The target, the bacterial CRISPR-associated endoribonuclease Cas2: MRILVLLNPTNKKGTKAAYTELRKFLIKDGYVLLQSEVFMRITNNRKGAEKHLNRIKPYIPNTGTVRIMRLTEKQFCNMGLYQAEEDYQESIVGINDYIML

The starting design, an 83-residue minibinder: DDDDDDDLEVYPIGNFDSDDPELRRMYQRVDKLFQLFLELLREGDEDDSEESLRRLRRAFRAFMRAQLASNLAVRAKEAAEDQ

Predicted complex (target, then binder):
């Protein structure tokens, strides 16, 4: 089971500092940065995932949007975050920041 | 783990309350693409055909691109506001 955290800040005053603190917390809490503004953590079960989610809540800013997903391993594989056959053929370098429709 | 319905908890969808019309439009697109991605992700639990997974992956990539564009626009406007 995986937790995916997707950050979508806004330009409201104080948002930059608040999202900086959230990013620091995610790294400290064992999340890995997969792509810009995309953090992921592995968890063993649903109750473990809920503990991680509860630790994030105090850091969620009042501005912008933080999207948090709990994924099965099948769902994580299906969404192809690290698989990009057409993207690799179209992308030159820097796949982490360059996604085509 | 066999509980697919438990995997779609989205916390929180904040108030994207920007006074900038461009940022508001970009956010609406990001949210629309995210909802499409969630729909296709859920469908992939029951239909993992090559076509279904290709649609899912395209929707996720479209969402990620829209989110990146939104975040870059926010950084540019923050830099202007810090002046």
């Amino acid at each position: 089971m995986r937790i995916l955290v997707l950050l979508n800040p806004t330009n409201k005053k104080g948002t930059k500092a608040a999202y900086t603190e959230l990013r620091k917390f995610l790294i400290k809490d064992g999340y890995v940065l997969l792509q810009s503004e995309v953090f992921m953590r592995i968890t063993n079960n649903r109750k473990g995932a809920e503990k991680h989610l509860n630790r994030i809540k105090p850091y969620i800013p009042n501005t912008g949007t933080v999207r948090i997903m709990r994924l099965t391993e099948k769902q994580f594989c299906n969404m192809g975050l690290y698989q990009a056959e057409e993207d690799y053929q179209e992308s030159i370098v820097g796949i982490n920041d360059y996604i085509m429709l | 783990d066999d509980d697919d319905d438990d995997d779609l908890e989205v916390y929180p969808i904040g108030n994207f309350d920007s006074d900038d019309p461009e940022l508001r439009r970009m956010y609406q697109r990001v949210d629309k693409l995210f909802q499409l991605f969630l729909e296709l992700l859920r469908e992939g639990d029951e239909d993992d055909s090559e076509e279904s997974l290709r649609r899912l992956r395209r929707a996720f990539r479209a969402f990620m691109r829209a989110q990146l564009a939104s975040n870059l626009a926010v950084r540019a406007k923050e830099a202007a506001e810090d002046q």

The site on Cas2 combined a strand edge, a hydrophobic patch and a polar loop. The binder's strand paired with the target's backbone at I68. Its two helices laid F34, F37, F60 and F63 over the target's L6, M69, M79 and L81, while its loop residues F16, D17 and S18 met the target's T10, N11 and K12. All structures and outcomes here were computed, and none came from an experiment.

The first mutant carried F63N, in the binder's second helix. Against the target, this form was predicted to perform far worse than the starting design. F63 had rested on the target's L6, and with asparagine there, no reliable bound arrangement emerged. A small polar amide was probably a poor replacement for a ring in hydrophobic surroundings, whether at the interface or within the binder's own fold.

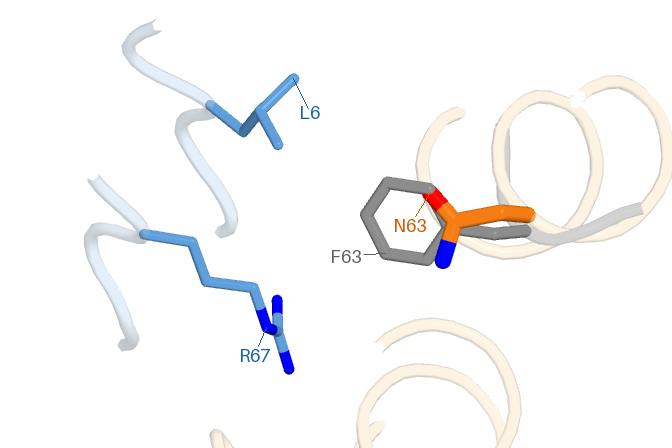
F63N laid onto the earlier design's pose, with the old side chain gray, the new one orange and target residues L6 and R67 blue. In every panel, a dashed line is a polar contact in that particular model; a bond that most other predictions lack is treated as absent in the text.

Next came D45W, in the first helix. My guess from the modelling is that it left binding about unchanged, and it was not kept. The aspartate had hydrogen-bonded to the target's Q75, whereas tryptophan lay against target R70 and bonded to its backbone. Other contacts shifted too, including the loss of binder D31's salt bridge to target R67, so gains and losses may have cancelled.

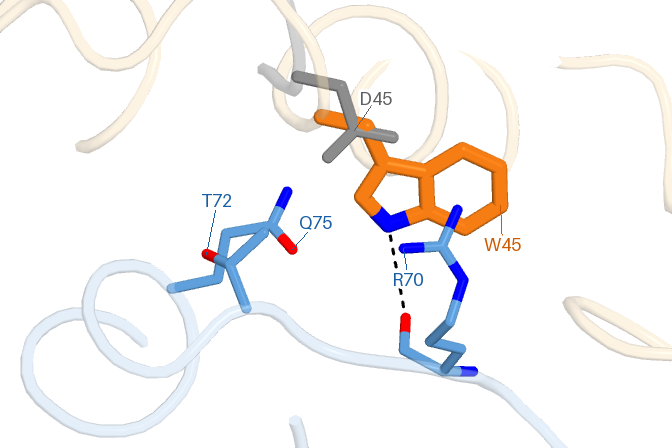
D45W with target R70, T72 and Q75, the old binder laid onto the new pose.

In silico, the strand substitution P12I raised affinity for the target, giving a new best design so far. Proline had only grazed the target's V66 and R67, while isoleucine settled against R67. Branched side chains like isoleucine suit strands much better than proline does, so a more regular strand may have helped alongside the added packing. The gain came even though binder F63 lost its contact with target L6.

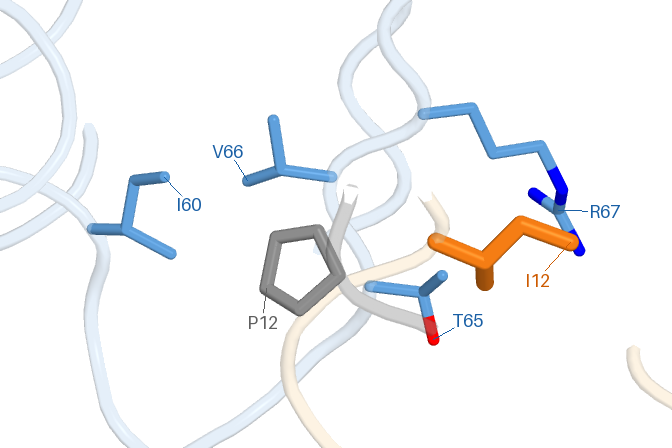
P12I beside target I60, T65, V66 and R67.

With P12I carried forward, a mutant combining F16Y, F34W and S70T was predicted to perform worse than the best design so far. In the binder's loop, Y16 traded packing on target T10 for T65 and hydrogen-bonded to target N8 and R67. In the helices, W34 additionally reached target L6, but T70 lost serine's hydrogen bond to target N8. Binder D17 also lost its salt bridge to target K12. Those polar losses may have outweighed the gains, though no single substitution could be blamed.

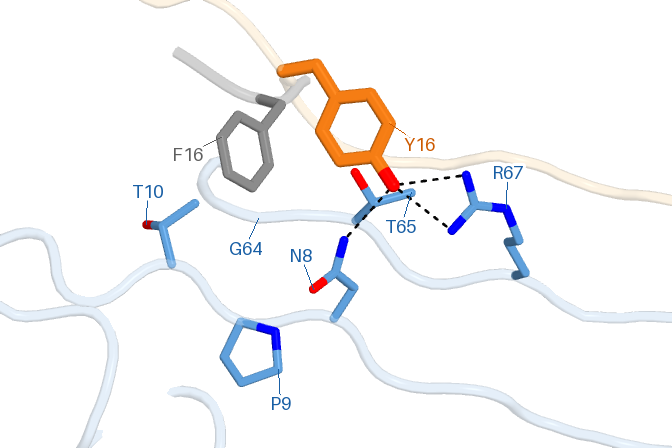
F16Y among target N8, T10, T65 and R67.

For D7T, D17Q and R61T together, my reading of the predictions is that binding stayed about level, so none was retained. T7 preserved a backbone hydrogen bond to target R70. Q17 gave up the salt bridge to target K12 but still leaned on that lysine and added a backbone hydrogen bond to target T10, plausibly a fair exchange. Binder R61, in the second helix, had little contact to lose.

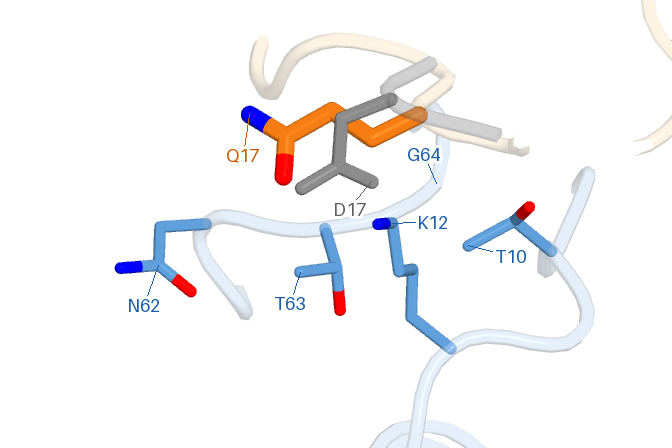
D17Q near target T10, K12 and T63.

Computationally, D4E, D7G and L23F made no real difference to affinity, and they were set aside. In the binder's acidic opening loop, position 4 lost contact with target R46, and position 7 lost its backbone hydrogen bond to target R70. In the first helix, F23 sat against target N11 as leucine had. The opening loop's contacts appeared to contribute little.

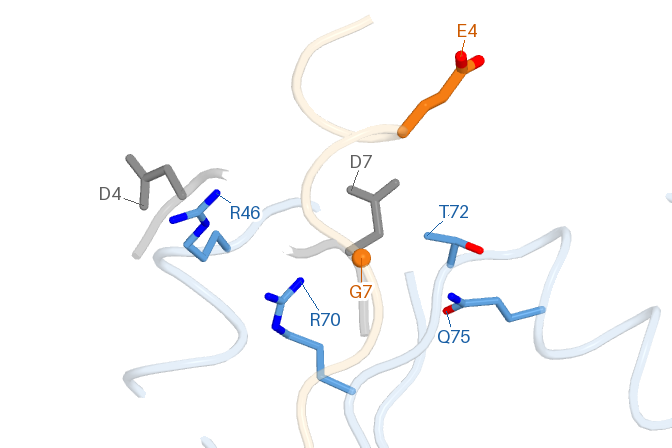
D7G and D4E with target R46, R70, T72 and Q75.

Against the target, the form with Y11F, I12F and F16I was predicted to fare worse than the best design so far. On the strand, F11 kept its backbone pairing with target I68 but left target L53, while F12 touched target T65 as well as R67. In the loop, I16 lost the ring's contact with target T10, and neighbouring D17 lost its salt bridge to target K12. A loosened loop was one plausible cause, though the strand changes could also have mattered.

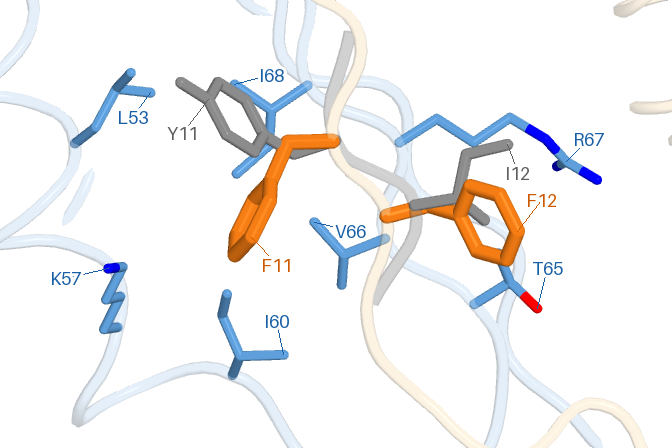
Y11F and I12F facing target L53, T65, R67 and I68.

Going by the calculations, I would guess that I13Y left binding much as it was, and the best design so far stood. This strand position kept its backbone pairing with target V66 and its packing against target I60, and the larger ring also reached target I68. There seemed to be room for an aromatic side chain, but the extra contact alone brought no clear benefit.

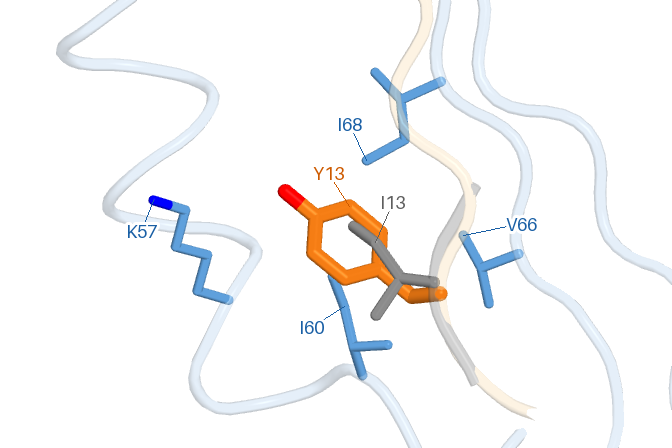
I13Y beside target K57, I60, V66 and I68.

In silico, D7P did not appreciably alter affinity and was not kept. Proline maintained the opening loop's backbone hydrogen bond to target R70. Since proline has no amide hydrogen, that bond presumably used the carbonyl oxygen, which any residue can supply.

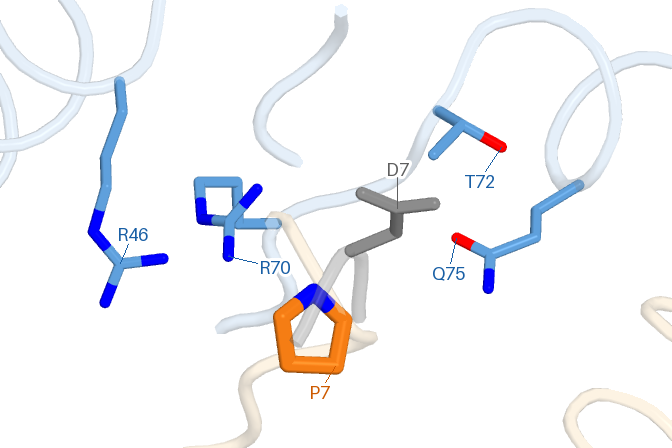
D7P near target R46, R70, T72 and Q75.

The mutant with E9L, Y27W and V30A was predicted to perform on a par with the best design so far, which stayed in place. L9 lost the salt bridge to target R70 but retained both packing and backbone pairing with it, suggesting that the charge was dispensable. In the first helix, W27 stayed against target T65 and added a hydrogen bond to it, while position 30 remained at the fringe of the interface.

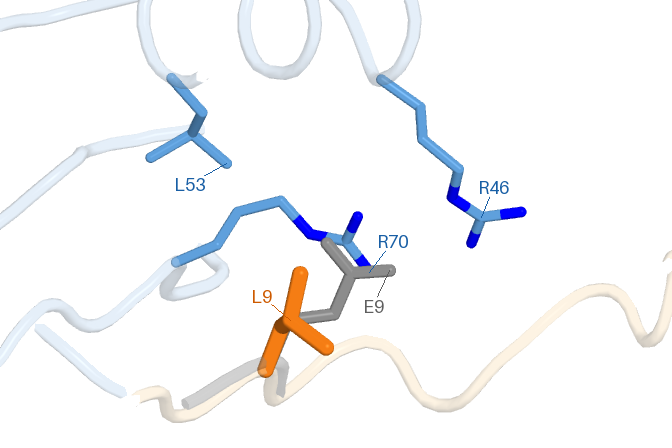
E9L with target R46, L53 and R70.

My guess from the modelling is that Y11F, L23A and L72F together weakened binding. F11 preserved the strand's contact with target L53 and its pairing with target I68, and position 72 had no lasting target contact in either form. The short A23 no longer reached target N11, and nearby, binder S18 and F16 let go of target N11 and T10. Bulk at position 23 may have supported this corner, although L23A was never tested alone.

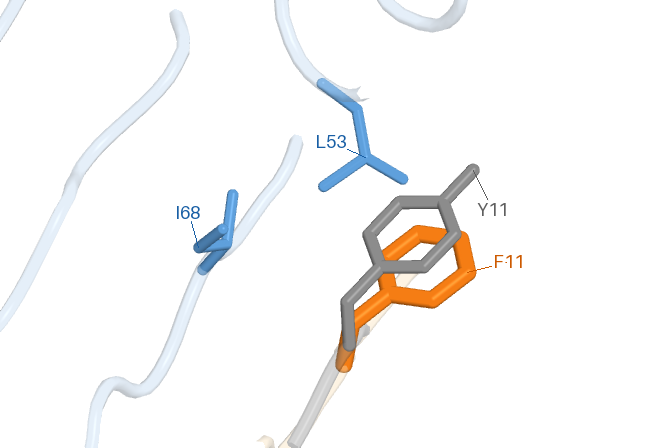
Y11F beside target L53 and I68.

Computed affinity was about the same with D4S, which was not carried forward. Serine lost the aspartate's contact with target R46, as glutamate had earlier. This again suggested that the tip of the binder's opening loop did little to hold the complex together.

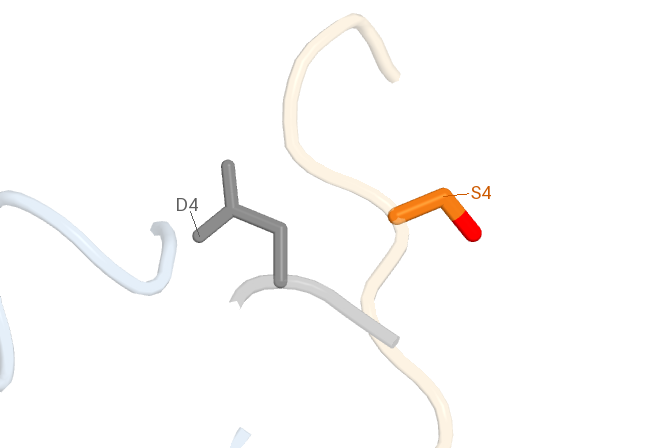
D4S, the old binder laid onto the new pose, with no target residue close enough to draw.

Against the target, the form with I13Y, F60L and M64L was predicted to perform better than the best design so far, and it took over that role. Y13 again added contact with target I68. In the second helix, L60 covered target M79 and L81 as phenylalanine had, L64 eased away from target V38, and F63 returned to target L6 while leaving R67.

Because I13Y alone had been neutral, the gain probably required one or both leucines, perhaps together with the tyrosine. They may have let the helix seat more comfortably, but the contacts did not settle this, since F63 had also regained L6 in mutants that brought no improvement.

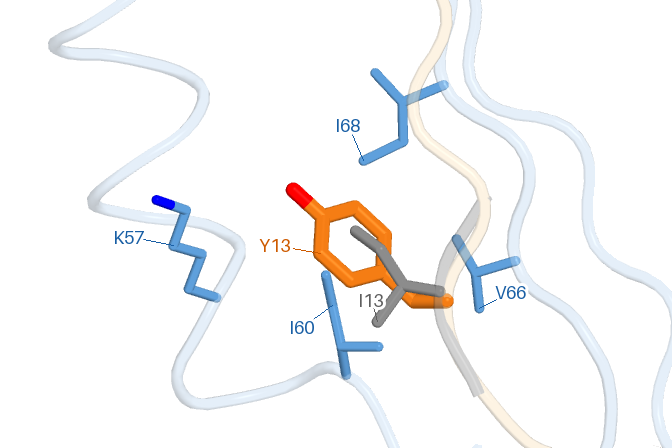
I13Y with target K57, I60, V66 and I68 around it.

On this new background, I read the predictions for E9T, N15L and Q67M as leaving binding about unchanged, and none was adopted. T9 lost salt bridges to target R46 and R70, but kept the strand pairing and made a further hydrogen bond to R70. In the loop, L15 lost backbone pairing with target G64. In the second helix, M67 reached target L6 as well as N8, and that added hydrophobic contact may have offset the polar losses.

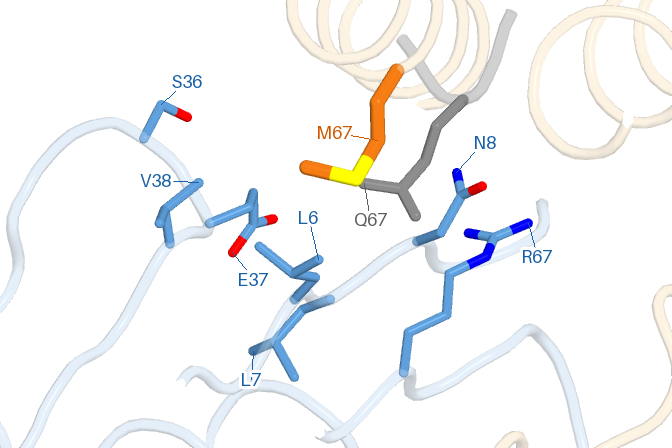
Q67M among target L6, L7, N8 and V38.

In silico, the combination of D31Y, L38W and V74F lowered affinity for the target. In the first helix, Y31 forfeited the salt bridge to target R67, and neither it nor W38 found a stable target contact. In the second, F74 extended to target K12, but binder S18 and L23 both lost hold of target N11. The larger ring may have crowded that polar loop. The salt bridge was a less convincing explanation by itself, having also vanished in neutral mutants.

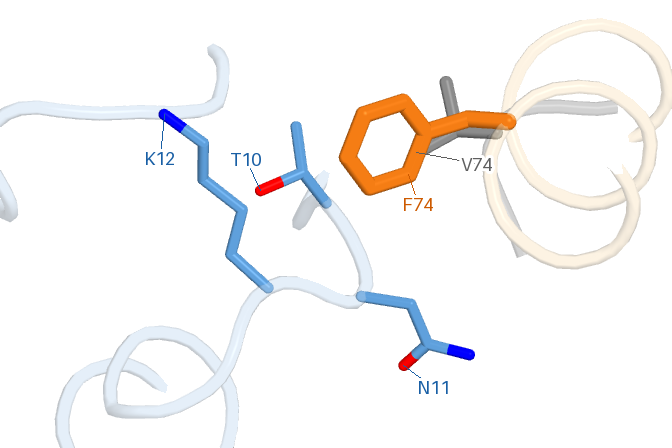
V74F with target T10, N11 and K12, the old binder laid onto the new pose.

The form with L23F, Y27D and L41R, all in the first helix, was predicted to do worse than the best design so far. F23 still touched target N11. Y27 had lain against target N8 and T10 and hydrogen-bonded to the backbone of P9 and T10, all of which the shorter aspartate gave up. R41 gained a hydrogen bond to the backbone of target R70 but lost leucine's hydrophobic contact with target M79, and binder D45 lost its hydrogen bonds to target K74 and Q75. As L23F had been tolerated earlier, Y27D and L41R were the likelier causes.

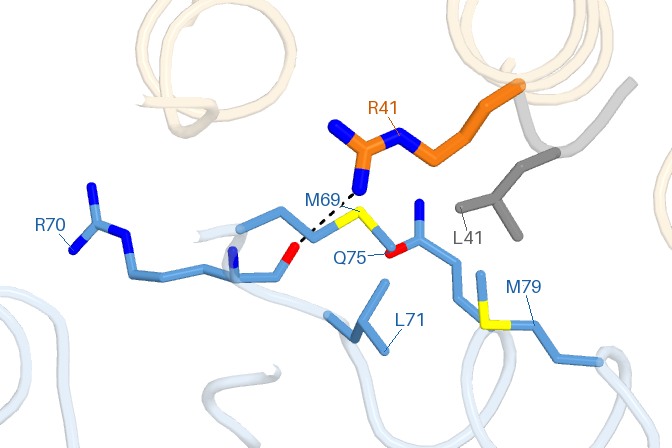
L41R near target M69, R70, Q75 and M79.

The best design overall carried P12I, I13Y, F60L and M64L and was predicted to bind far better than the start, with a confidently modelled interface: DDDDDDDLEVYIYGNFDSDDPELRRMYQRVDKLFQLFLELLREGDEDDSEESLRRLRRALRAFLRAQLASNLAVRAKEAAEDQ

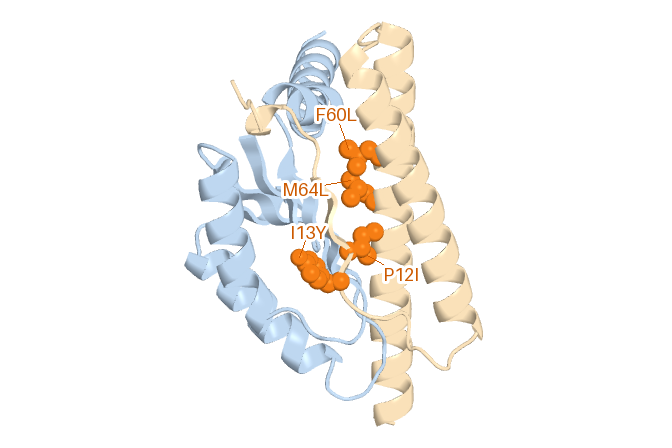
The whole final complex, with the target pale blue, the binder pale orange and side chains that differ from the start as orange spheres.

The predictions favored a binder strand paired with the target's V66, I68 and R70 through the backbone of positions 13, 11 and 9. Isoleucine in place of proline at 12 was the only substitution to help by itself. Position 13 accepted isoleucine or tyrosine, position 9 did not need its charge, and positions 4 and 7 were forgiving.

Over the target's L6, M69, M79 and L81, the favored design placed hydrophobic side chains: phenylalanine at binder positions 34, 37 and 63, and leucine at 41 and 60, with another leucine nearby at 64. A small polar residue at 63 was the clearest thing to avoid.

Around the target's N8 to K12, the predictions favored keeping binder F16, S18, S70 and V74, with leucine or phenylalanine at 23 and a large aromatic at 27. Shrinking 23 or 27, enlarging 70 or 74, or replacing Y11 or F16 appeared only in mutants with weaker predicted binding. Those changes always came with others, so they were grounds for caution rather than firm rules.